Q: The target is a subunit of 2-oxoglutarate:ferredoxin oxidoreductase from Dictyoglomus: MFKDFTPPKGYRILKIAPNYIIGELIYNLLVSEGFHPQILSSSFPYTDPVYMGRGLPVYVIIPEGEFEEAQKILESQNFEE

The starting design is a 74-residue minibinder: PSPAELAERLKLEHLMDVFVTMLRIMRTARSVAEFKREARRAIDAVRDPEARRLHEKYASKYLVIFARRLAAAQ

Backbone model:
């Protein structure tokens, strides 16, 4: 089984959120702070417009140049749960 | 499904309720003060202790987003 997710070139994995709801929250917070994150789930194609019933982890990725500052924001916010 | 899986599913349902509630408040509030008042009202209306805890915890994070969006709209 693949254990590694490789983000697109120029991006780093900032956070693996436990579900899409937490992932969307992190995404929106970072956008509101002026960052340019993206949300990616597993390589499985999205056929369901809302993932709330699945509870699968999602990847919040961010440009390499934004990583350290964005990480500081996340550490201050305590998104655990 | 195990008891742990059922508990996780219930937590996900609570998080969805938080999201829907906070999205509604973000769309209607006109100030940070109004957001805080409406969020407090919504939190206090939640009967289930775990659901209320999650509403309280995440309301603060939605407030940050709201405050930033409100400032950017100026």
């Amino acid at each position: 089984m693949f254990k590694d997710f490789t983000p697109p070139k120029g991006y780093r994995i900032l956070k693996i959120a436990p579900n899409y709801i937490i992932g969307e929250l992190i995404y929106n917070l970072l956008v509101s702070e002026g960052f340019h994150p993206q949300i990616l789930s597993s390589s499985f194609p999205y056929t369901d417009p809302v993932y709330m019933g699945r509870g699968l982890p999602v990847y919040v990725i961010i440009p390499e140049g934004e990583f350290e500052e964005a990480q500081k924001i996340l550490e201050s916010q305590n998104f655990e749960e | 499904p195990s008891p742990a899986e059922l508990a996780e599913r219930l937590k996900l349902e609570h998080l969805m309720d938080v999201f829907v509630t906070m999205l509604r408040i973000m769309r209607t509030a006109r100030s940070v003060a109004e957001f805080k008042r409406e969020a407090r009202r919504a939190i206090d209306a939640v009967r289930d202790p775990e659901a209320r805890r999650l509403h309280e915890k995440y309301a603060s994070k939605y407030l940050v987003i709201f405050a930033r969006r409100l400032a950017a709209a100026q």

How does it sit on the target?

A: It uses its first and third helices. On helix 1, Leu12, Leu15 and Met16 cover the target's stretch from Asn19 to Ile22. On helix 3, Tyr58, Lys61, Tyr62, Val64 and Ile65 gather around target Leu25 and Leu29. Salt bridges join binder Arg68 to target Glu33, and binder Arg53 and Lys57 to target Glu81. All structures and binding effects here are model predictions, so experiments might disagree.

Q: Binder Val64 rests against target Leu29. Is V64H predicted to bind more strongly than the parent, meaning the best design so far?

A: No, predicted binding is about the same, so the parent stays. Histidine keeps the Leu29 contact and adds a hydrogen bond to target Glu33, which may gain little over bonding with water.

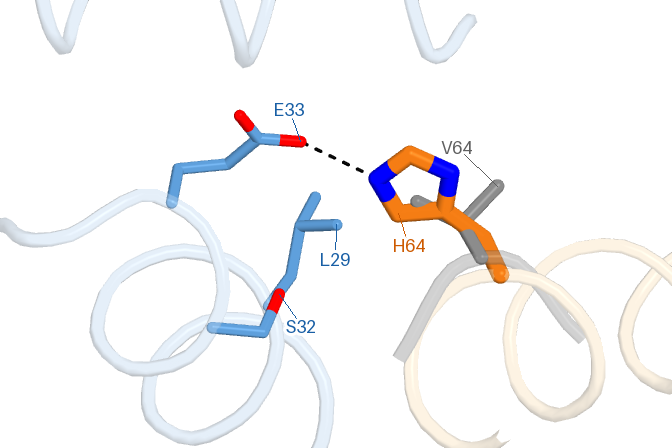
V64H beside target Leu29, Ser32 and Glu33, with the old side chain gray, the new one orange and target residues blue. The close-ups each come from a single predicted structure, whose polar contacts are dashed; a bond that most other predictions lack is treated as absent in the text.

Q: Binder Tyr58 lies against target Ile22 and Leu25, and binder Arg69 hydrogen-bonds to target Asn28. Is Y58F with R69M expected to bind worse?

A: Yes, worse, and the model cannot place it reliably. Both mutations remove polar groups, and either loss could be responsible.

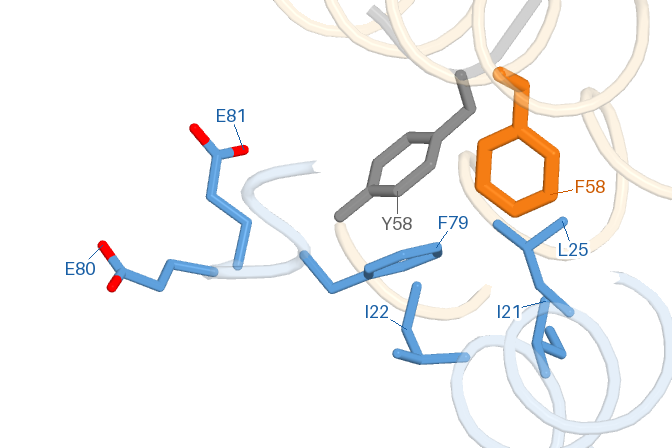
Y58F laid onto the parent's pose, near target Ile22, Leu25 and Phe79.

Q: Binder Met16 touches target Tyr20 and Ile21. Is M16W predicted to be the better binder?

A: No, it is predicted worse, with an uncertain placement. A rigid indole may be too bulky where flexible methionine fits.

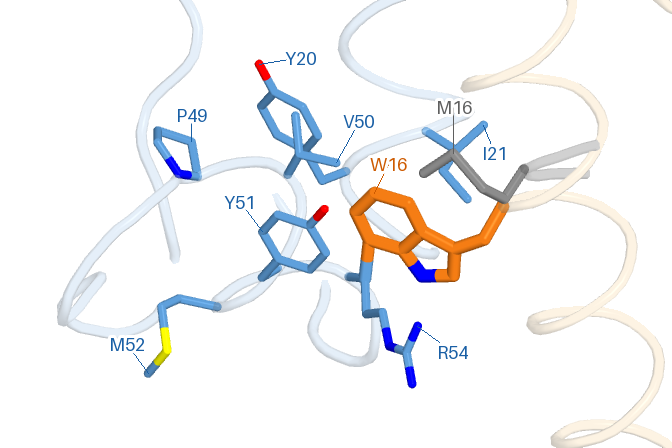
M16W with target Tyr20, Ile21 and Met52.

Q: Binder Leu12 contacts target Asn19 and Ile21. Does L12R strengthen predicted binding when paired with R69Q, which replaces the partner of target Asn28?

A: No, predicted binding weakens, and no clear arrangement emerges. A charge beside Ile21 may be unwelcome, though the shorter reach of glutamine could also matter.

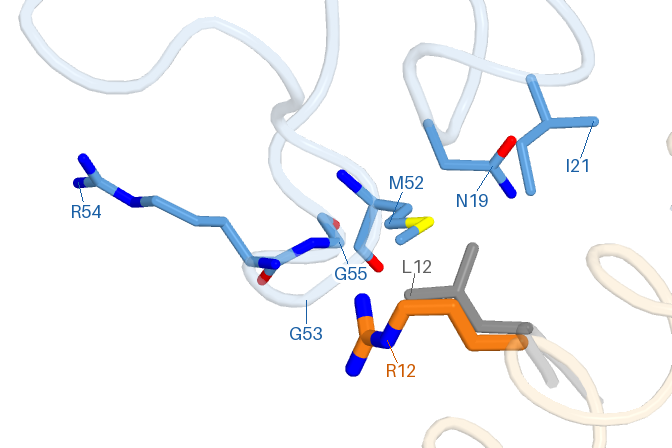
L12R overlaid on the parent's pose, near target Asn19, Ile21 and Arg54.

Q: Is M16V, a smaller replacement for the methionine on target Tyr20 and Ile21, expected to bind worse?

A: Yes, worse. Its contacts are uncertain, but valine probably lacks methionine's reach, and branching next to the backbone suits a helix less well.

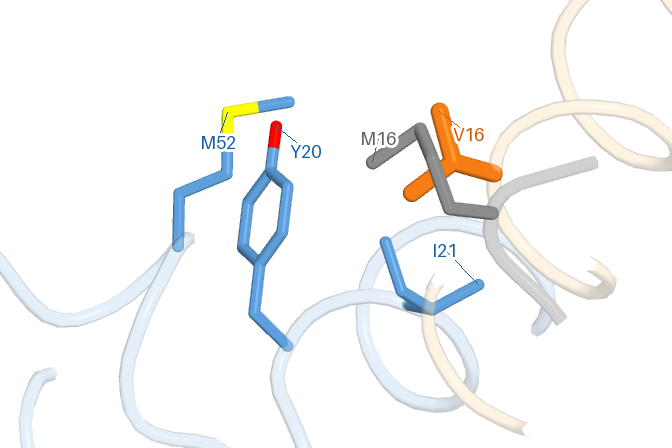
M16V with target Tyr20, Ile21 and Met52.

Q: Binder Leu15 sits on target Ile21 and Ile22, while binder Lys57 pairs with target Glu81 and hydrogen-bonds to the backbone of Glu80. Is L15I with K57H predicted to do better?

A: No, worse, without a dependable pose. Isoleucine reshapes a hydrophobic contact and histidine largely gives up the charge, but their effects cannot be separated.

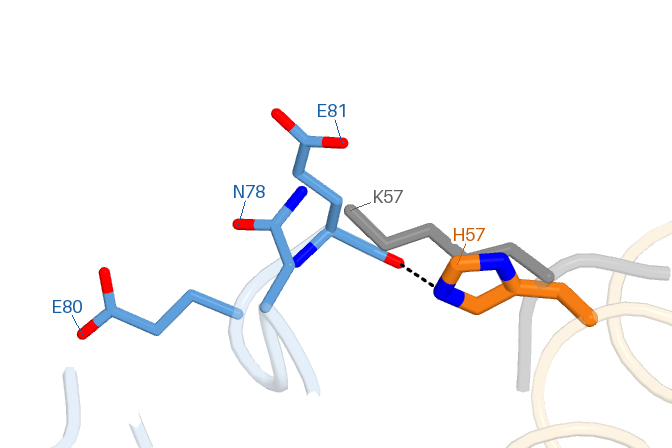
K57H with target Asn78, Glu80 and Glu81.

Q: M16G removes the side chain that meets target Tyr20 and Ile21. Does modelled binding get stronger?

A: No, it weakens, and the placement is unresolved. Glycine offers no side chain to pack and may loosen the helix. With tryptophan and valine also losing, methionine's length and flexibility seem to suit this spot.

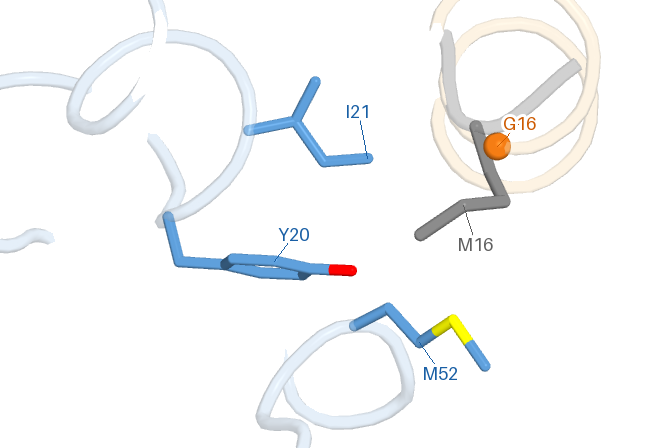
M16G superimposed on the parent's pose, near target Tyr20, Ile21 and Met52.

Q: Binder His14, on helix 1, makes no lasting target contact. Is H14Y, together with V64H over target Leu29, expected to bind worse?

A: Yes, worse, with no trustworthy pose. Since V64H alone is about neutral, suspicion falls on H14Y or the combination. The contacts do not explain it.

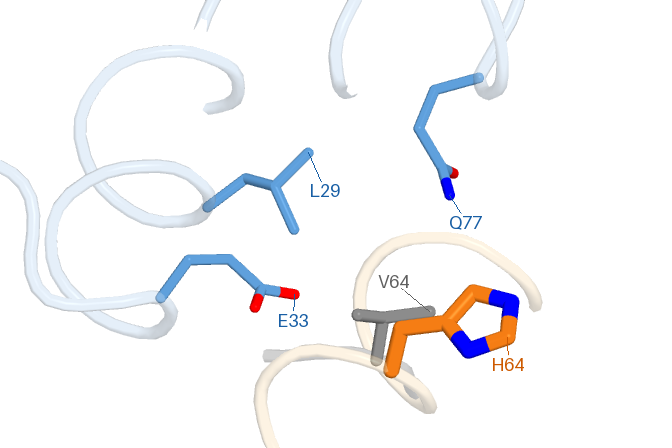
V64H laid onto the parent's pose, near target Leu29, Glu33 and Gln77.

Q: Binder Ile65 presses against target Asn28 and Leu29. Is I65V predicted to be the better binder?

A: No, it is predicted worse, and how it docks is unclear. Valine is only one carbon smaller, which suggests that this contact needs isoleucine's full reach.

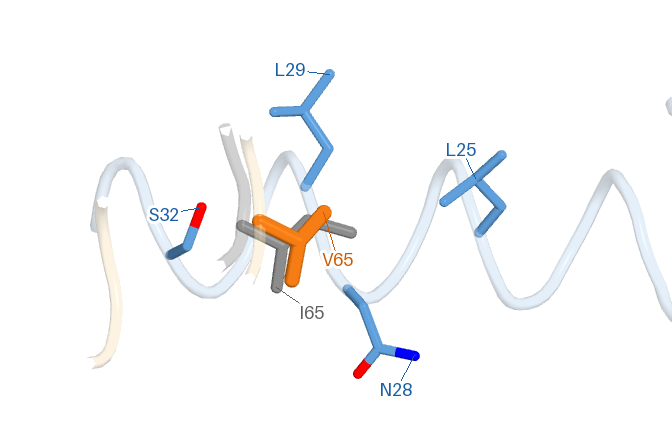
I65V with target Leu25, Asn28, Leu29 and Ser32.

Q: Binder Arg68 lies along target Ser32 and forms a salt bridge with Glu33. Does R68T bring stronger predicted binding?

A: No, weaker, with no settled placement. Threonine is short and neutral, so it presumably sacrifices both the packing and the charge pairing.

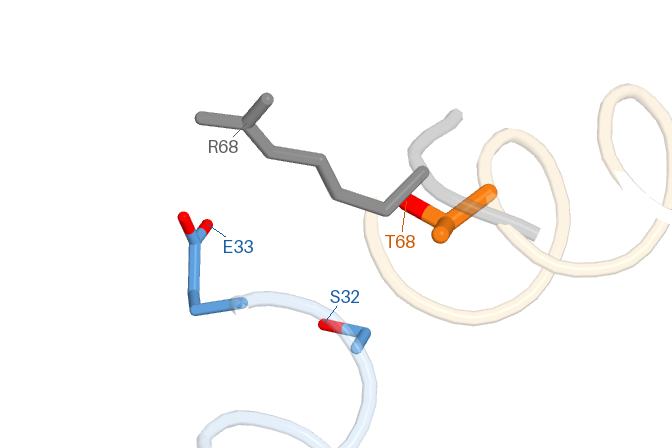
R68T with target Ser32 and Glu33.

Q: Binder Tyr62 covers target Leu25, and binder Arg69 bonds to target Asn28. Is Y62R with R69Q expected to bind worse?

A: Yes, worse, and its contacts cannot be assigned. Arginine may cover leucine less well than an aromatic ring does, but R69Q could share the blame.

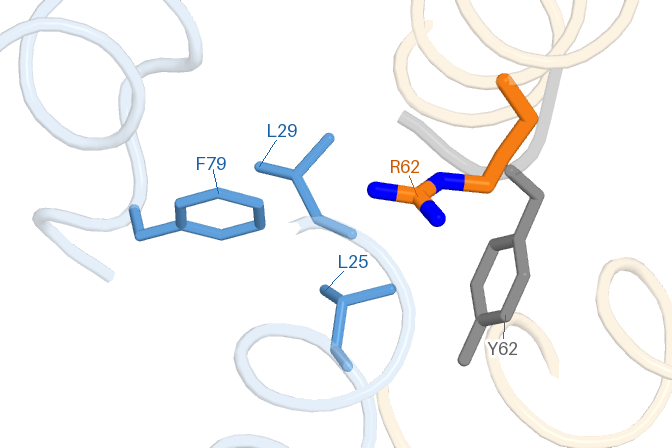
Y62R with target Leu25, Leu29 and Phe79.

Q: L15Y replaces the leucine on target Ile21 and Ile22. Is this variant predicted to bind better?

A: No, worse. The model finds no convincing fit, perhaps because tyrosine is too long and polar for the space over those isoleucines.

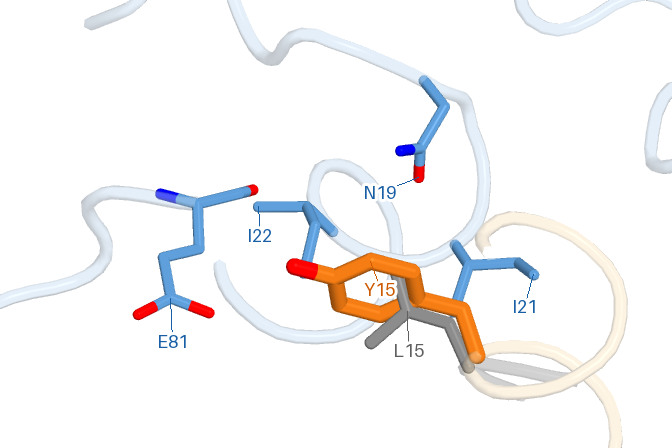
L15Y overlaid on the parent's pose, near target Asn19, Ile21 and Ile22.

Q: Y58R takes away the ring that meets target Ile22 and Leu25. Does computed binding strengthen?

A: No, it weakens, leaving the pose in doubt. Although target Glu80 and Glu81 are nearby, this position seems better used for covering hydrophobic surface than for offering a positive charge.

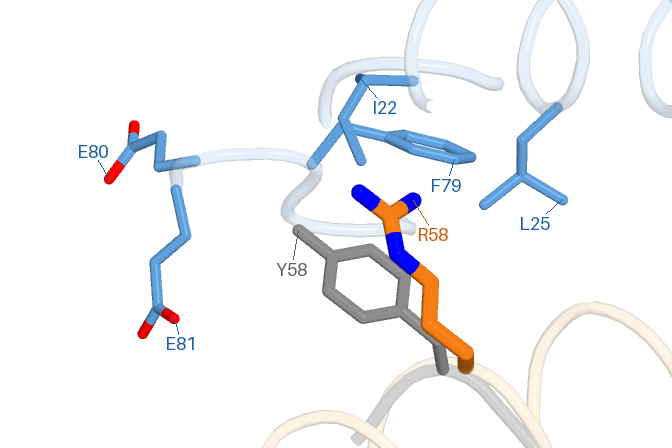
Y58R superimposed on the parent's pose, near target Ile22, Leu25, Glu80 and Glu81.

Q: On binder helix 1, Lys11 only grazes target Glu81, and Phe19 makes slight contact with target Ile21. Is K11E with F19R expected to bind worse?

A: No, it is predicted far better and becomes the parent. Binder Arg19 lies against target Ile21 and forms a salt bridge with Glu24, while binder Glu11 has no regular contact. The bond from binder Arg69 to target Asn28 disappears. Arginine plausibly suits this site because its carbon chain covers isoleucine while its tip reaches the acid, though K11E may also contribute.

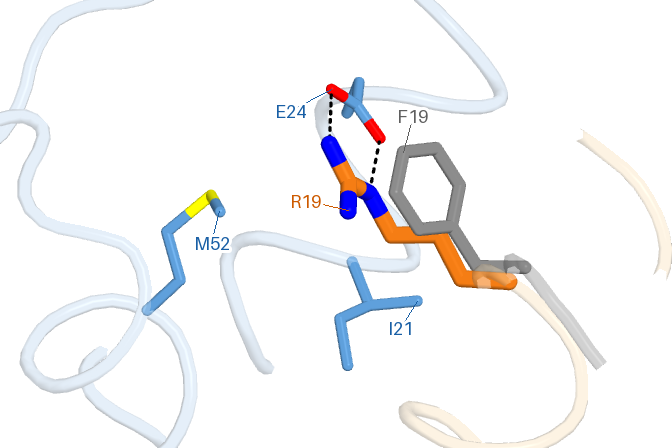
F19R with target Ile21, Glu24 and Met52.

Q: In this parent, binder Leu12 rests on target Asn19. Is L12H predicted to be the better binder?

A: No, it is predicted far worse. Histidine makes no sustained contact. Binder Lys61 also loses its bond to the backbone of target Gln77, and binder Val64 leaves target Leu29. The leucine may therefore help seat the whole binder.

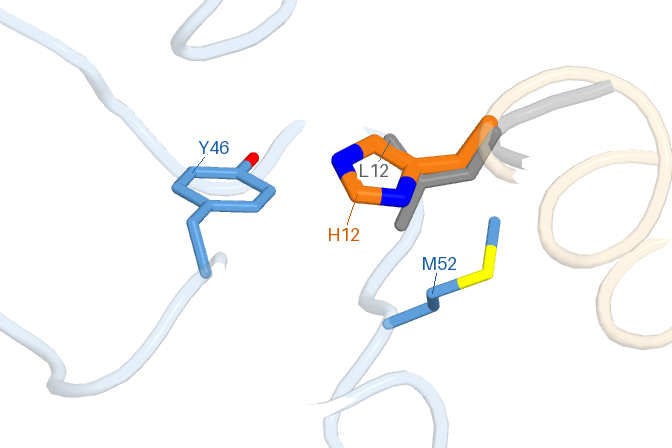
L12H with the parent laid onto the variant's pose, near target Tyr46 and Met52.

Q: Binder Arg19 spans target Ile21 and Glu24. Does R19H give stronger predicted binding?

A: No, far weaker. Histidine touches both residues but forms no salt bridge, and the return of the bond from binder Arg69 to target Asn28 does not compensate. With binder Glu11 unchanged, this isolates the arginine's value and points to its charge pairing.

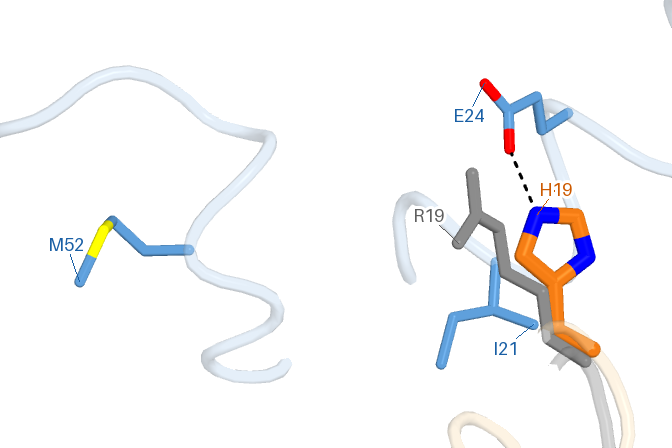
R19H with target Ile21, Glu24 and Met52.

Q: Binder Lys61 lies across target Leu25 and Phe79 and bonds to the backbone of Gln77. Is K61D expected to bind worse when combined with R19I, which replaces the arginine on target Ile21 and Glu24?

A: Yes, far worse, with no reliable placement. Isoleucine cannot form the salt bridge, and aspartate would bring a charge close to hydrophobic surface. Either could account for the drop.

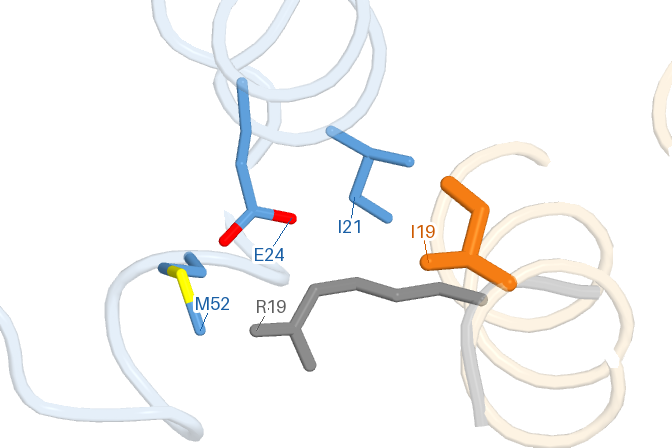
R19I laid onto the parent's pose, near target Ile21, Glu24 and Met52.

Q: Binder Val64 contacts target Leu29, while binder Arg69 now just brushes target Asn28. Is V64R with R69E predicted to bind better?

A: No, far worse, and the pose is uncertain. Arginine may fit poorly over Leu29, and the added glutamate might be repelled by the target's acidic residues, but neither effect is isolated.

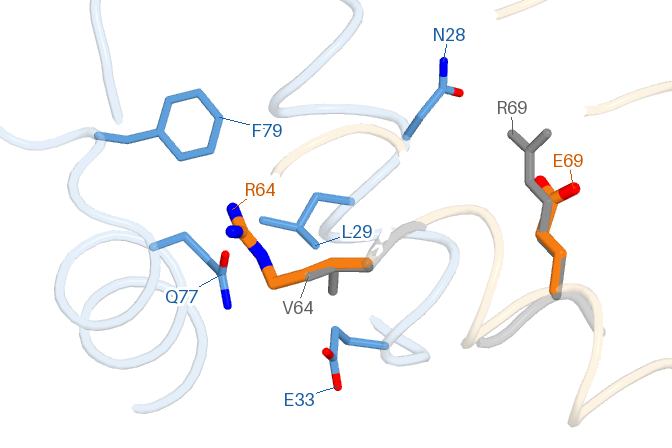
V64R and R69E overlaid on the parent's pose, near target Asn28, Leu29 and Glu33.

Q: K61V replaces the lysine that touches target Leu25 and Phe79 and bonds to the Gln77 backbone. Does predicted binding strengthen?

A: Yes, stronger binding is predicted, and the mutation is kept. Valine gives up the hydrogen bond but retains target Leu25 and Phe79 and adds Leu29. A compact nonpolar side chain probably matches this hydrophobic cluster better than a charged one.

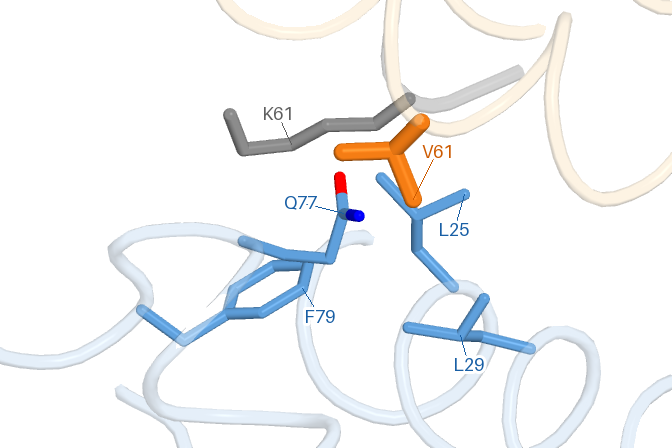
K61V with target Leu25, Leu29, Gln77 and Phe79.

Q: Which design comes out best overall?

A: The one carrying K11E, F19R and K61V, which has a confidently modelled interface and is predicted to bind far better than the start: PSPAELAERLELEHLMDVRVTMLRIMRTARSVAEFKREARRAIDAVRDPEARRLHEKYASVYLVIFARRLAAAQ

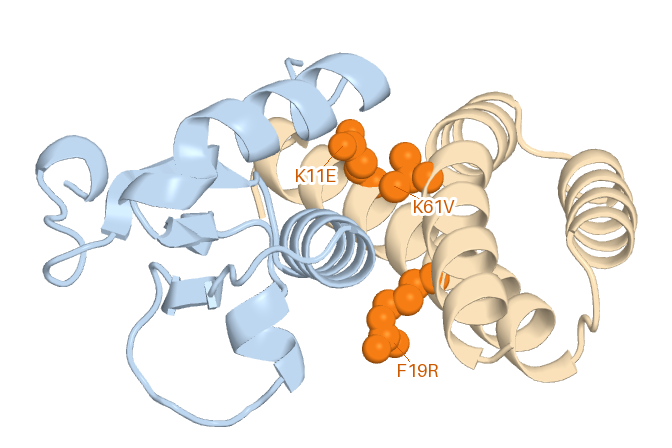
The final complex, with the target pale blue, the binder pale orange and the side chains changed by K11E, F19R and K61V as orange spheres.

Q: What does this target want from a binder?

A: The predictions favor a closely fitted hydrophobic center flanked by salt bridges. Binder Leu15 and Met16 cover the patch at target Ile21 and Ile22, while binder Leu12 meets the target's loop residues Asn19, Gly53 and Arg54. The surface around target Leu25, Leu29 and Phe79 takes tyrosines at binder positions 58 and 62, a compact nonpolar residue at 61 and isoleucine at 65. Position 64 accepts valine or, in the starting design, histidine. Arginines at binder positions 19 and 68 supply the length and charge to pair with target Glu24 and Glu33.

The predictions disfavor shortening and neutralizing those arginines, putting rings at binder positions 12, 15 or 16, trimming Met16 or Ile65, and replacing Tyr58 with a positive charge. Individual hydrogen bonds appear to matter less than well-fitted packing and the salt bridges to those target glutamates.